# Shaping a minibinder against a DUF2948 protein

The target is a DUF2948 domain-containing protein from Alphaproteobacteria, possibly a single domain of it. Its binding site is a helix bearing several hydrophobic side chains, flanked by strands and loops rich in charged residues. The binder has 80 residues and meets this site with two helices and their connecting loop.

Target sequence: MARRIYAVDTENALVVAALLQDSIIRLSDIRHLPKSRQLVVSGSRLDRSHKHPMRQNFLLRVFDVERVRGRGFEKHGYGVLLAMELGDDDRELWCRFAGGGDLCVSIAALRLQLSDHDQPWLAKALPSHEAST

Starting binder: DDIENDKEIDKKIVKKFLKKVQKAIDNLSKYVKKYGLDKDIVVRIITLLGRKMIRKLKKSGNEDDVEAFQKFLKKLLSIL

Backbone model:
Amino acid sequence: MARRIYAVDTENALVVAALLQDSIIRLSDIRHLPKSRQLVVSGSRLDRSHKHPMRQNFLLRVFDVERVRGRGFEKHGYGVLLAMELGDDDRELWCRFAGGGDLCVSIAALRLQLSDHDQPWLAKALPSHEAST
Amino acid sequence: DDIENDKEIDKKIVKKFLKKVQKAIDNLSKYVKKYGLDKDIVVRIITLLGRKMIRKLKKSGNEDDVEAFQKFLKKLLSIL
Repeated sequence: MARRIYAVDTENALVVAALLQDSIIRLSDIRHLPKSRQLVVSGSRLDRSHKHPMRQNFLLRVFDVERVRGRGFEKHGYGVLLAMELGDDDRELWCRFAGGGDLCVSIAALRLQLSDHDQPWLAKALPSHEAST
Repeated sequence: DDIENDKEIDKKIVKKFLKKVQKAIDNLSKYVKKYGLDKDIVVRIITLLGRKMIRKLKKSGNEDDVEAFQKFLKKLLSIL
């Protein structure tokens, strides 16, 4: 049985977004393939469905990509993915990274594939999100 | 008695939202059989779907429905 999610509607795309929150992604692992109209992202997602936090390698394919834009990127070469959100018409996929960078992916139709690969491993430390007083 | 019936949420809005949540959870259940069900991820899904519903209601000019749905969503999330 394949360890995959295919998302072609809003509800399933939001499942993918929820699964990818707090993923660690290097910017060099974000690849725009214009000839096949795809964006390919690899990284490790935080899986909290176990007694202890686990890391799981993943591949995300975004299909029907028209344009990829970065906004407000600072000098950070990678990011923790804080949020993945859909635009109002499901024609944009917004990825917000720690450090203030955003990625906007314009799509002709909503079609995502999330697949896990390799064995998960125990997370060494969780990202620090402690509130400042 | 002041049971605030004037601010009751439209049951059709709640039904439509919960159908979308159920669809998302059903699909998640197929996937997480391999990863286990994460209560935190369910909360994330409900939050994201709720925000999208709020934007939809705002665009349709249903300001009373927006306020009522926001209260419903806050209550729903508080009991998870």

All structures and outcomes here are computational predictions, not laboratory measurements. Each step substitutes binder residues and is compared with the baseline, the best design so far.

## Step 1

Problem: Glycine 36 to glutamine, arginine 44 to serine and lysine 52 to valine come together. On the target, they respectively graze Ser49, contact Ala18 and Gln21, and contact Thr10 and Asp90 before the change. What happens?

Solution: Computed binding goes down sharply, and no reliable pose emerges. Losing the hydrogen bond to Gln21 and the salt bridge to Asp90 could both matter, but the substitutions cannot be separated.

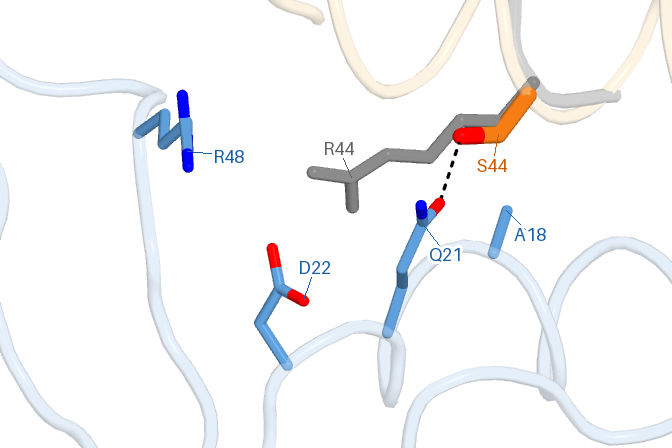
Arginine 44 to serine near target Ala18, Gln21 and Arg48, with the old side chain gray, the new one orange and target residues blue. Each close-up shows one of several predicted models, with close polar atoms joined by dashes; the text follows the consensus of the predictions, so the two can differ.

## Step 2

Problem: Binder Lys34, in the first helix, has no lasting target contact. What does lysine 34 to histidine do?

Solution: Computed binding holds steady, so the baseline stays. The histidine brushes target Arg3 and Ser49, apparently too lightly to matter.

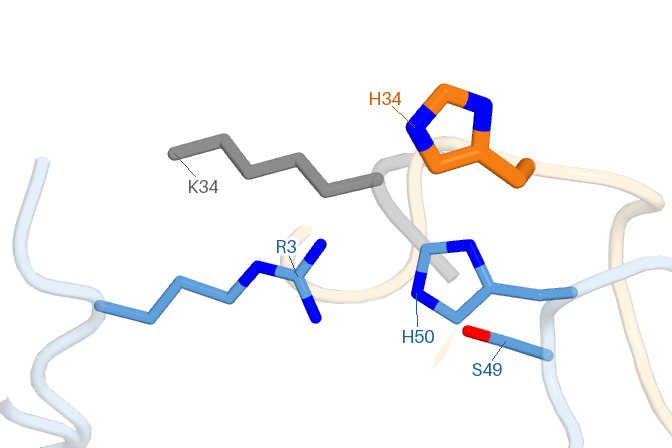
Lysine 34 to histidine, overlaid near target Arg3, Ser49 and His50.

## Step 3

Problem: Binder Leu28 rests against target Val15 and Leu19, Ile45 skims the same helix, and Arg55 forms a salt bridge with target Asp88. What follows from leucine 28 to phenylalanine, isoleucine 45 to glycine and arginine 55 to asparagine?

Solution: Computed binding goes down, and the binder's placement becomes uncertain. A crowding ring, a helix loosened by glycine or the lost charge could each be responsible.

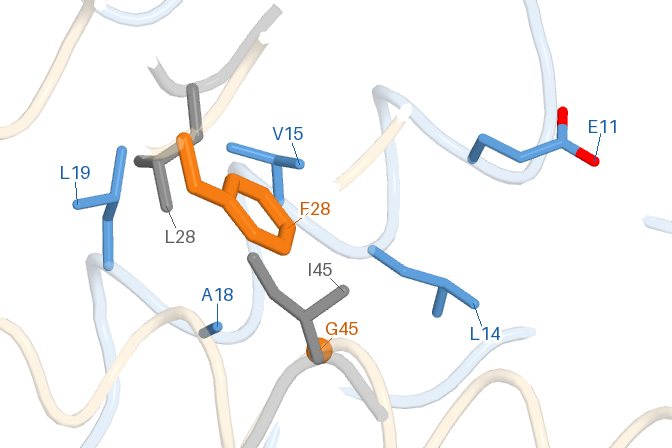
Leucine 28 to phenylalanine and isoleucine 45 to glycine, overlaid near target Leu14, Val15, Ala18 and Leu19.

## Step 4

Problem: Lysine 34 to glutamate reverses a charge that has no regular partner on the target. Does it matter?

Solution: Computed binding is essentially unchanged. Glutamate also stays clear of the target, suggesting that this position lies outside the working interface.

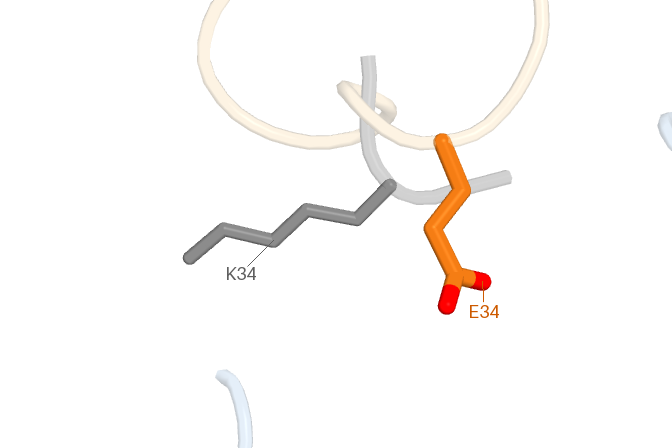
Lysine 34 to glutamate, overlaid, with no target residue close enough to draw.

## Step 5

Problem: Binder Arg44, in the second helix, lies against target Ala18 and hydrogen-bonds to Gln21. How does arginine 44 to aspartate fare?

Solution: Computed binding goes down steeply, leaving no dependable pose. The short acid probably cannot reproduce arginine's reach or its hydrogen bond.

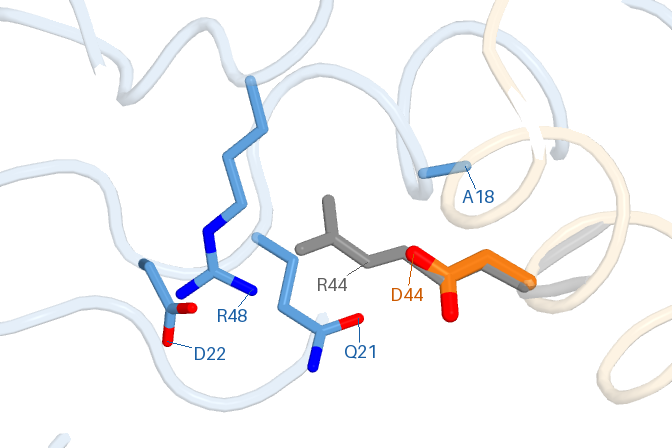
Arginine 44 to aspartate, overlaid near target Ala18, Gln21, Asp22 and Arg48.

## Step 6

Problem: Arginine 44 to glutamate puts a longer acid at the position facing target Ala18 and Gln21. What is the result?

Solution: Computed binding again goes far down, with no settled pose. One more carbon does not help, so arginine's positive charge or hydrogen-bond donors may be what counts.

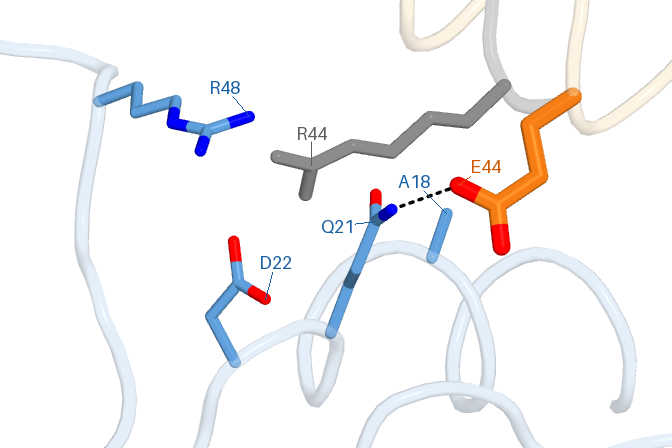
Arginine 44 to glutamate beside target Ala18, Gln21, Asp22 and Arg48.

## Step 7

Problem: Binder Arg51, in the second helix, forms a salt bridge with target Glu85. What does arginine 51 to lysine do?

Solution: Computed binding stays about level, and arginine remains in the baseline. The bridge disappears while binder Ile45 settles against target Ala18, so this bridge seems dispensable or compensated here.

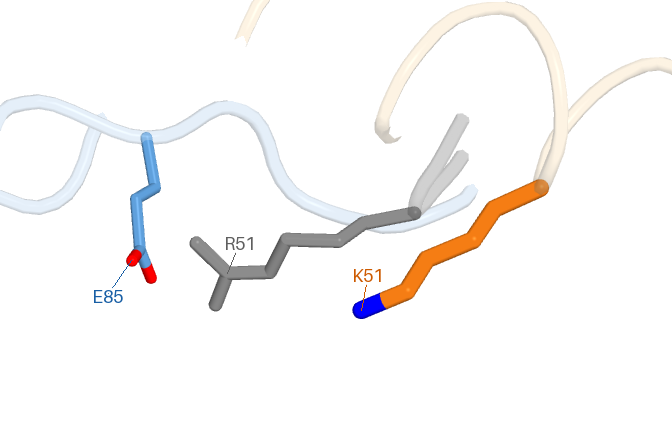
Arginine 51 to lysine beside target Glu85.

## Step 8

Problem: Binder Lys20 pairs with target Glu11, Leu37 has no steady partner, and Arg44 contacts target Ala18 and Gln21. What comes of lysine 20 to leucine, leucine 37 to valine and arginine 44 to glutamine?

Solution: Computed binding goes down heavily, and the complex cannot be placed reliably. Losing Arg44 is a plausible cause given steps 5 and 6, though the other substitutions may contribute.

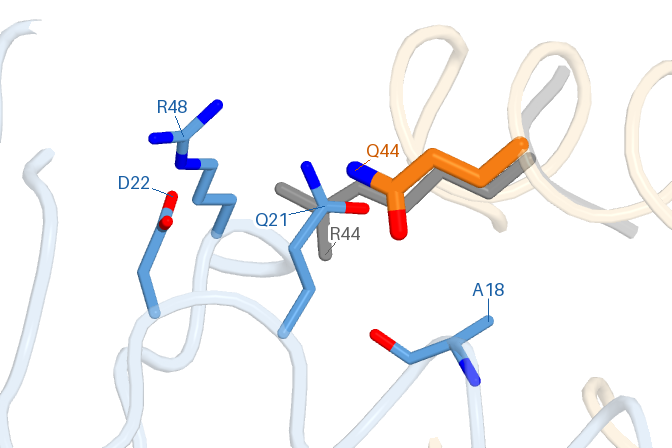
Arginine 44 to glutamine beside target Ala18, Gln21, Asp22 and Arg48.

## Step 9

Problem: Binder Ala24, in the first helix, lightly touches target Glu11 and Val15. How does alanine 24 to glutamate fare?

Solution: Computed binding goes down, without a trustworthy pose. A larger, negative side chain likely fits poorly between an acid and a hydrophobic residue.

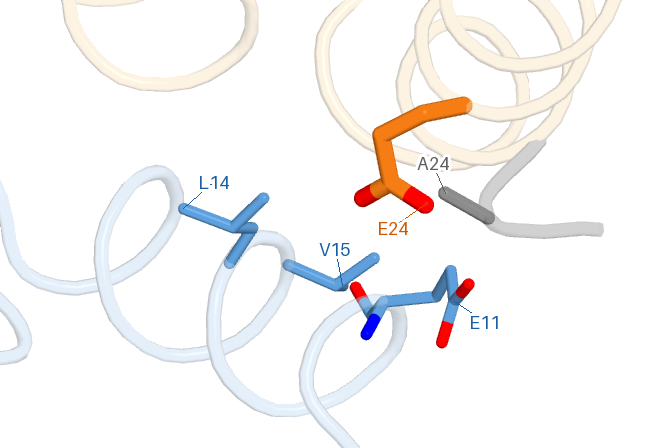
Alanine 24 to glutamate beside target Glu11, Leu14 and Val15.

## Step 10

Problem: Binder Leu18 has no steady target contact, while Asn27 touches and hydrogen-bonds to target Asn12. What do leucine 18 to histidine and asparagine 27 to lysine do?

Solution: Computed binding goes up, and both enter the baseline. Lys27 lies along target Ile5 and Asn12 and hydrogen-bonds to the Tyr6 backbone, while binder Ile45 gains packing with target Ala18. His18 makes no steady contact, so lysine's reach is the likelier explanation, though it is not tested alone.

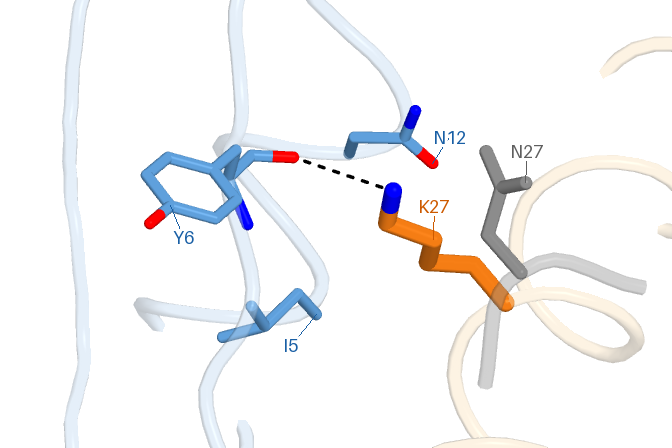
Asparagine 27 to lysine beside target Ile5, Tyr6 and Asn12.

## Step 11

Problem: Binder Tyr31 nestles among target Arg3, Arg4, Ile5 and Leu19, with hydrogen bonds to Arg3 and Asp116. What follows from tyrosine 31 to tryptophan?

Solution: Computed binding goes down. The binder shifts, tryptophan meets target Glu11 and Val15, and salt bridges to target Asp9 and Glu11 break. The larger ring, lacking a hydroxyl, probably cannot occupy tyrosine's niche.

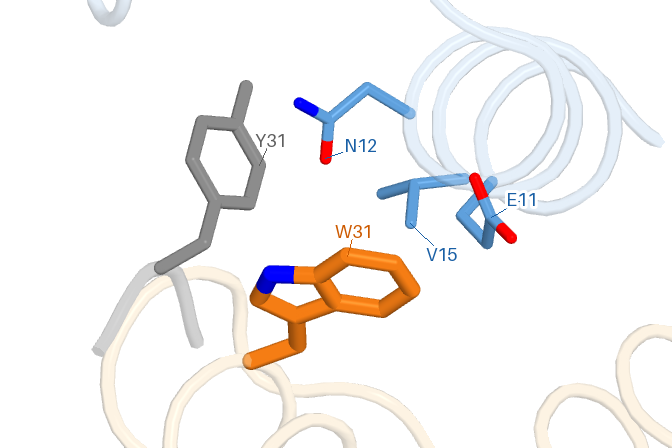
Tyrosine 31 to tryptophan, overlaid near target Glu11, Asn12 and Val15.

## Step 12

Problem: Binder Leu48, in the second helix, leans on target Leu14. What does leucine 48 to tyrosine change?

Solution: Computed binding barely moves, so leucine stays. In a shifted pose, tyrosine contacts target Thr10, Leu14 and Leu86 and hydrogen-bonds to Asp90. Losses elsewhere, including packing with target Arg4 and Arg48, may cancel these gains.

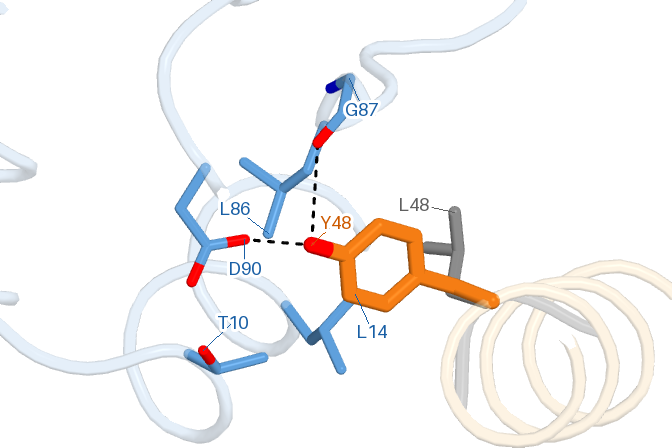
Leucine 48 to tyrosine, overlaid near target Thr10, Leu14, Leu86 and Asp90.

## Step 13

Problem: Binder Ile9, early in the first helix, has no lasting target contact. What does isoleucine 9 to tyrosine do?

Solution: Computed binding goes up, giving a new baseline. The pose changes: binder Lys27 leaves target Asn12 and pairs with Glu11 and Asp9, while binder Lys20 and Lys23 lose their salt bridges. Tyr9 itself stays off the target, so the contacts do not explain how it helps.

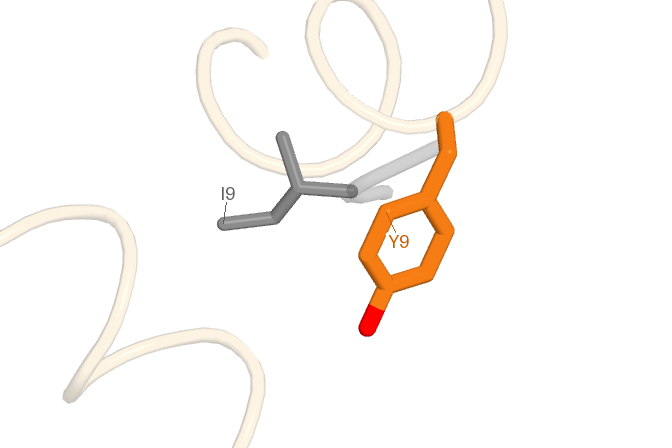
Isoleucine 9 to tyrosine, overlaid, with no target residue close enough to draw.

## Step 14

Problem: Binder Lys27 now forms salt bridges with target Asp9 and Glu11. How does lysine 27 to serine fare?

Solution: Computed binding goes down sharply. Serine hydrogen-bonds to target Asn12, the binder moves, and its Tyr31 loses contact with target Asp9, Glu11 and Asn12. A long, positive side chain appears to anchor this pose.

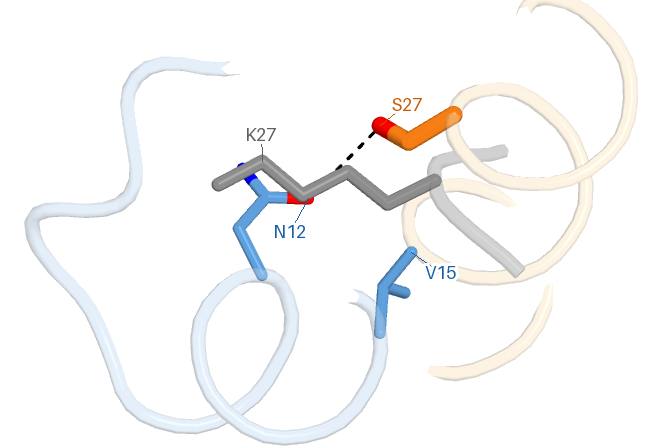
Lysine 27 to serine, overlaid near target Asn12 and Val15.

## Step 15

Problem: Binder Ala24 and Lys56 just graze target Glu11 and Asp88, respectively. What comes of alanine 24 to leucine with lysine 56 to glutamine?

Solution: Computed binding goes far down. Leu24 presses against target Glu11, Gln56 still grazes target Asp88, and binder Tyr31 and Tyr35 lose hydrogen bonds. Crowding at position 24 would agree with step 9, but the lost charge may also matter.

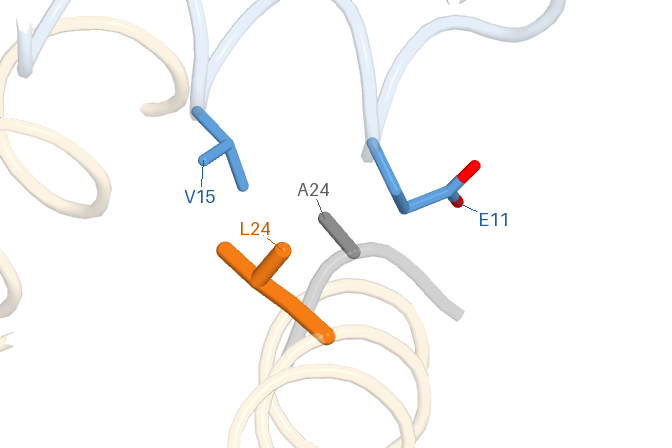
Alanine 24 to leucine, overlaid near target Glu11 and Val15.

## Step 16

Problem: Binder Arg51, Lys52 and Lys59 pair with target Glu85, Asp90 and Asp88, respectively. What follows from arginine 51 to threonine, lysine 52 to valine and lysine 59 to glutamine?

Solution: Computed binding goes down steeply, and no convincing pose remains. Removing so much positive charge probably releases the second helix from the acidic patch, though no single substitution can be blamed.

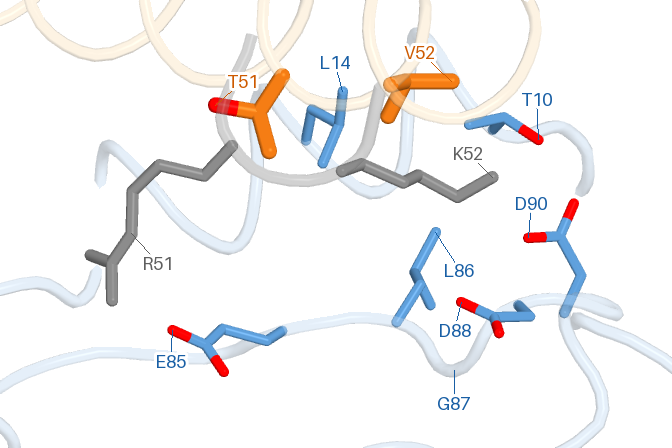
Lysine 52 to valine and arginine 51 to threonine near target Glu85, Asp88 and Asp90.

## Step 17

Problem: Binder Arg51 pairs with target Glu85 near Arg96, while binder Lys52 engages target Leu86, Asp90 and the Asp88 backbone. What do arginine 51 to leucine and lysine 52 to proline do?

Solution: Computed binding goes down greatly, with the pose unresolved. Neither new residue can form a salt bridge, and proline may also distort the helix.

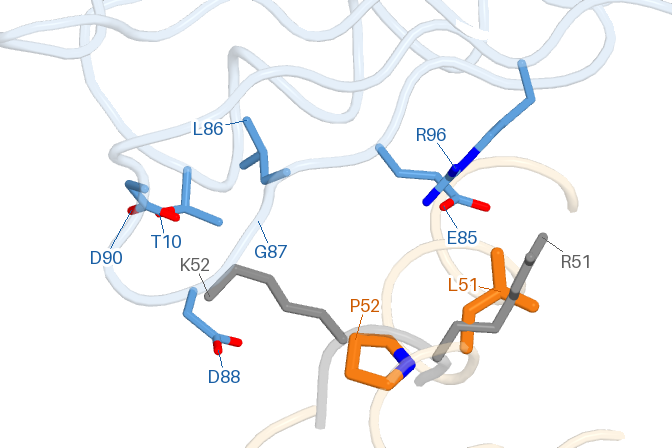
Lysine 52 to proline and arginine 51 to leucine near target Glu85, Leu86, Asp90 and Arg96.

## Step 18

Problem: Binder Leu28 now lacks a steady contact, Tyr35 touches target Arg3, Ile5, Asn12 and Val15, and binder Ile45 covers target Leu14, Val15 and Ala18. How do leucine 28 to isoleucine, tyrosine 35 to glutamine and isoleucine 45 to alanine fare?

Solution: Computed binding goes up, and all three are kept. Ile28 meets target Glu11 and Val15, Gln35 retains target Arg3 and Ile5, and Ala45 still touches target Leu14 and Val15. Binder Val32 reaches target Val15, and binder Tyr31 moves its hydrogen bond from target Asp9 to the Tyr6 backbone. Smaller side chains may let the helices seat better, but the credit belongs to the set.

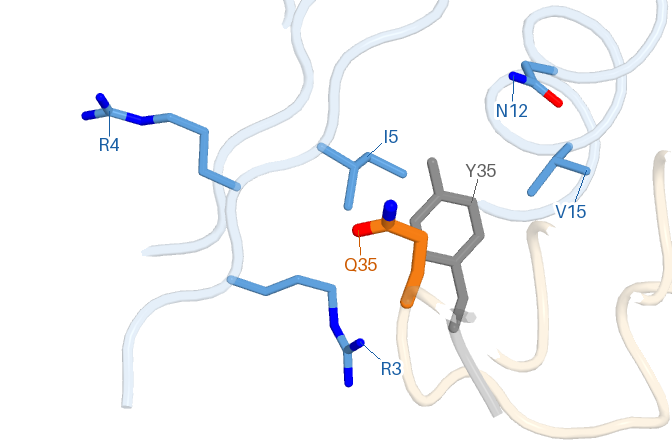
Tyrosine 35 to glutamine near target Arg3, Ile5, Asn12 and Val15.

## The resulting design

The step 18 design is the best overall, with predicted binding far above the start and a confidently modelled interface. It carries Tyr9, His18, Lys27, Ile28, Gln35 and Ala45.

Final binder: DDIENDKEYDKKIVKKFHKKVQKAIDKISKYVKKQGLDKDIVVRAITLLGRKMIRKLKKSGNEDDVEAFQKFLKKLLSIL

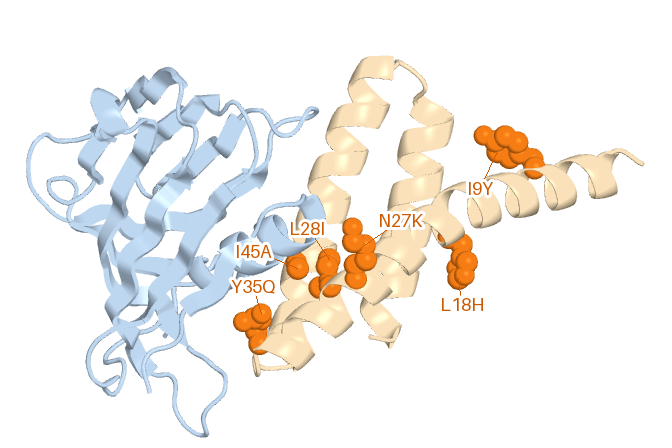
The whole complex, with the target pale blue, the binder pale orange and side chains that differ from the start as orange spheres.

## What this target wants

The predictions favor a hydrophobic center with positive charge on either side. Binder Ile28, Val32, Leu37, Ile41, Ala45, Leu48 and Leu49 cover the target helix from Leu14 to Leu19 with small or medium aliphatic side chains. Binder Tyr31 and Gln35 add packing and hydrogen bonds near the target's amino terminus.

On one flank, binder Lys27 reaches target Asp9 and Glu11. On the other, binder Arg51, Lys52, Arg55 and Lys59 face target Glu85, Asp88 and Asp90, with lysine tolerated at position 51 in the starting design. Arginine is also favored at binder position 44, although its replacements all precede the pose change, and it ends up near the like-charged target Arg48. Binder Tyr9 helps for reasons the contacts leave open, while position 34 accepts varied side chains.

The predictions disfavor acids at binder position 44, serine at 27, tryptophan at 31 and probably large side chains at 24. They also weigh against removing several positive charges from the second helix, and possibly against placing glycine or proline within it.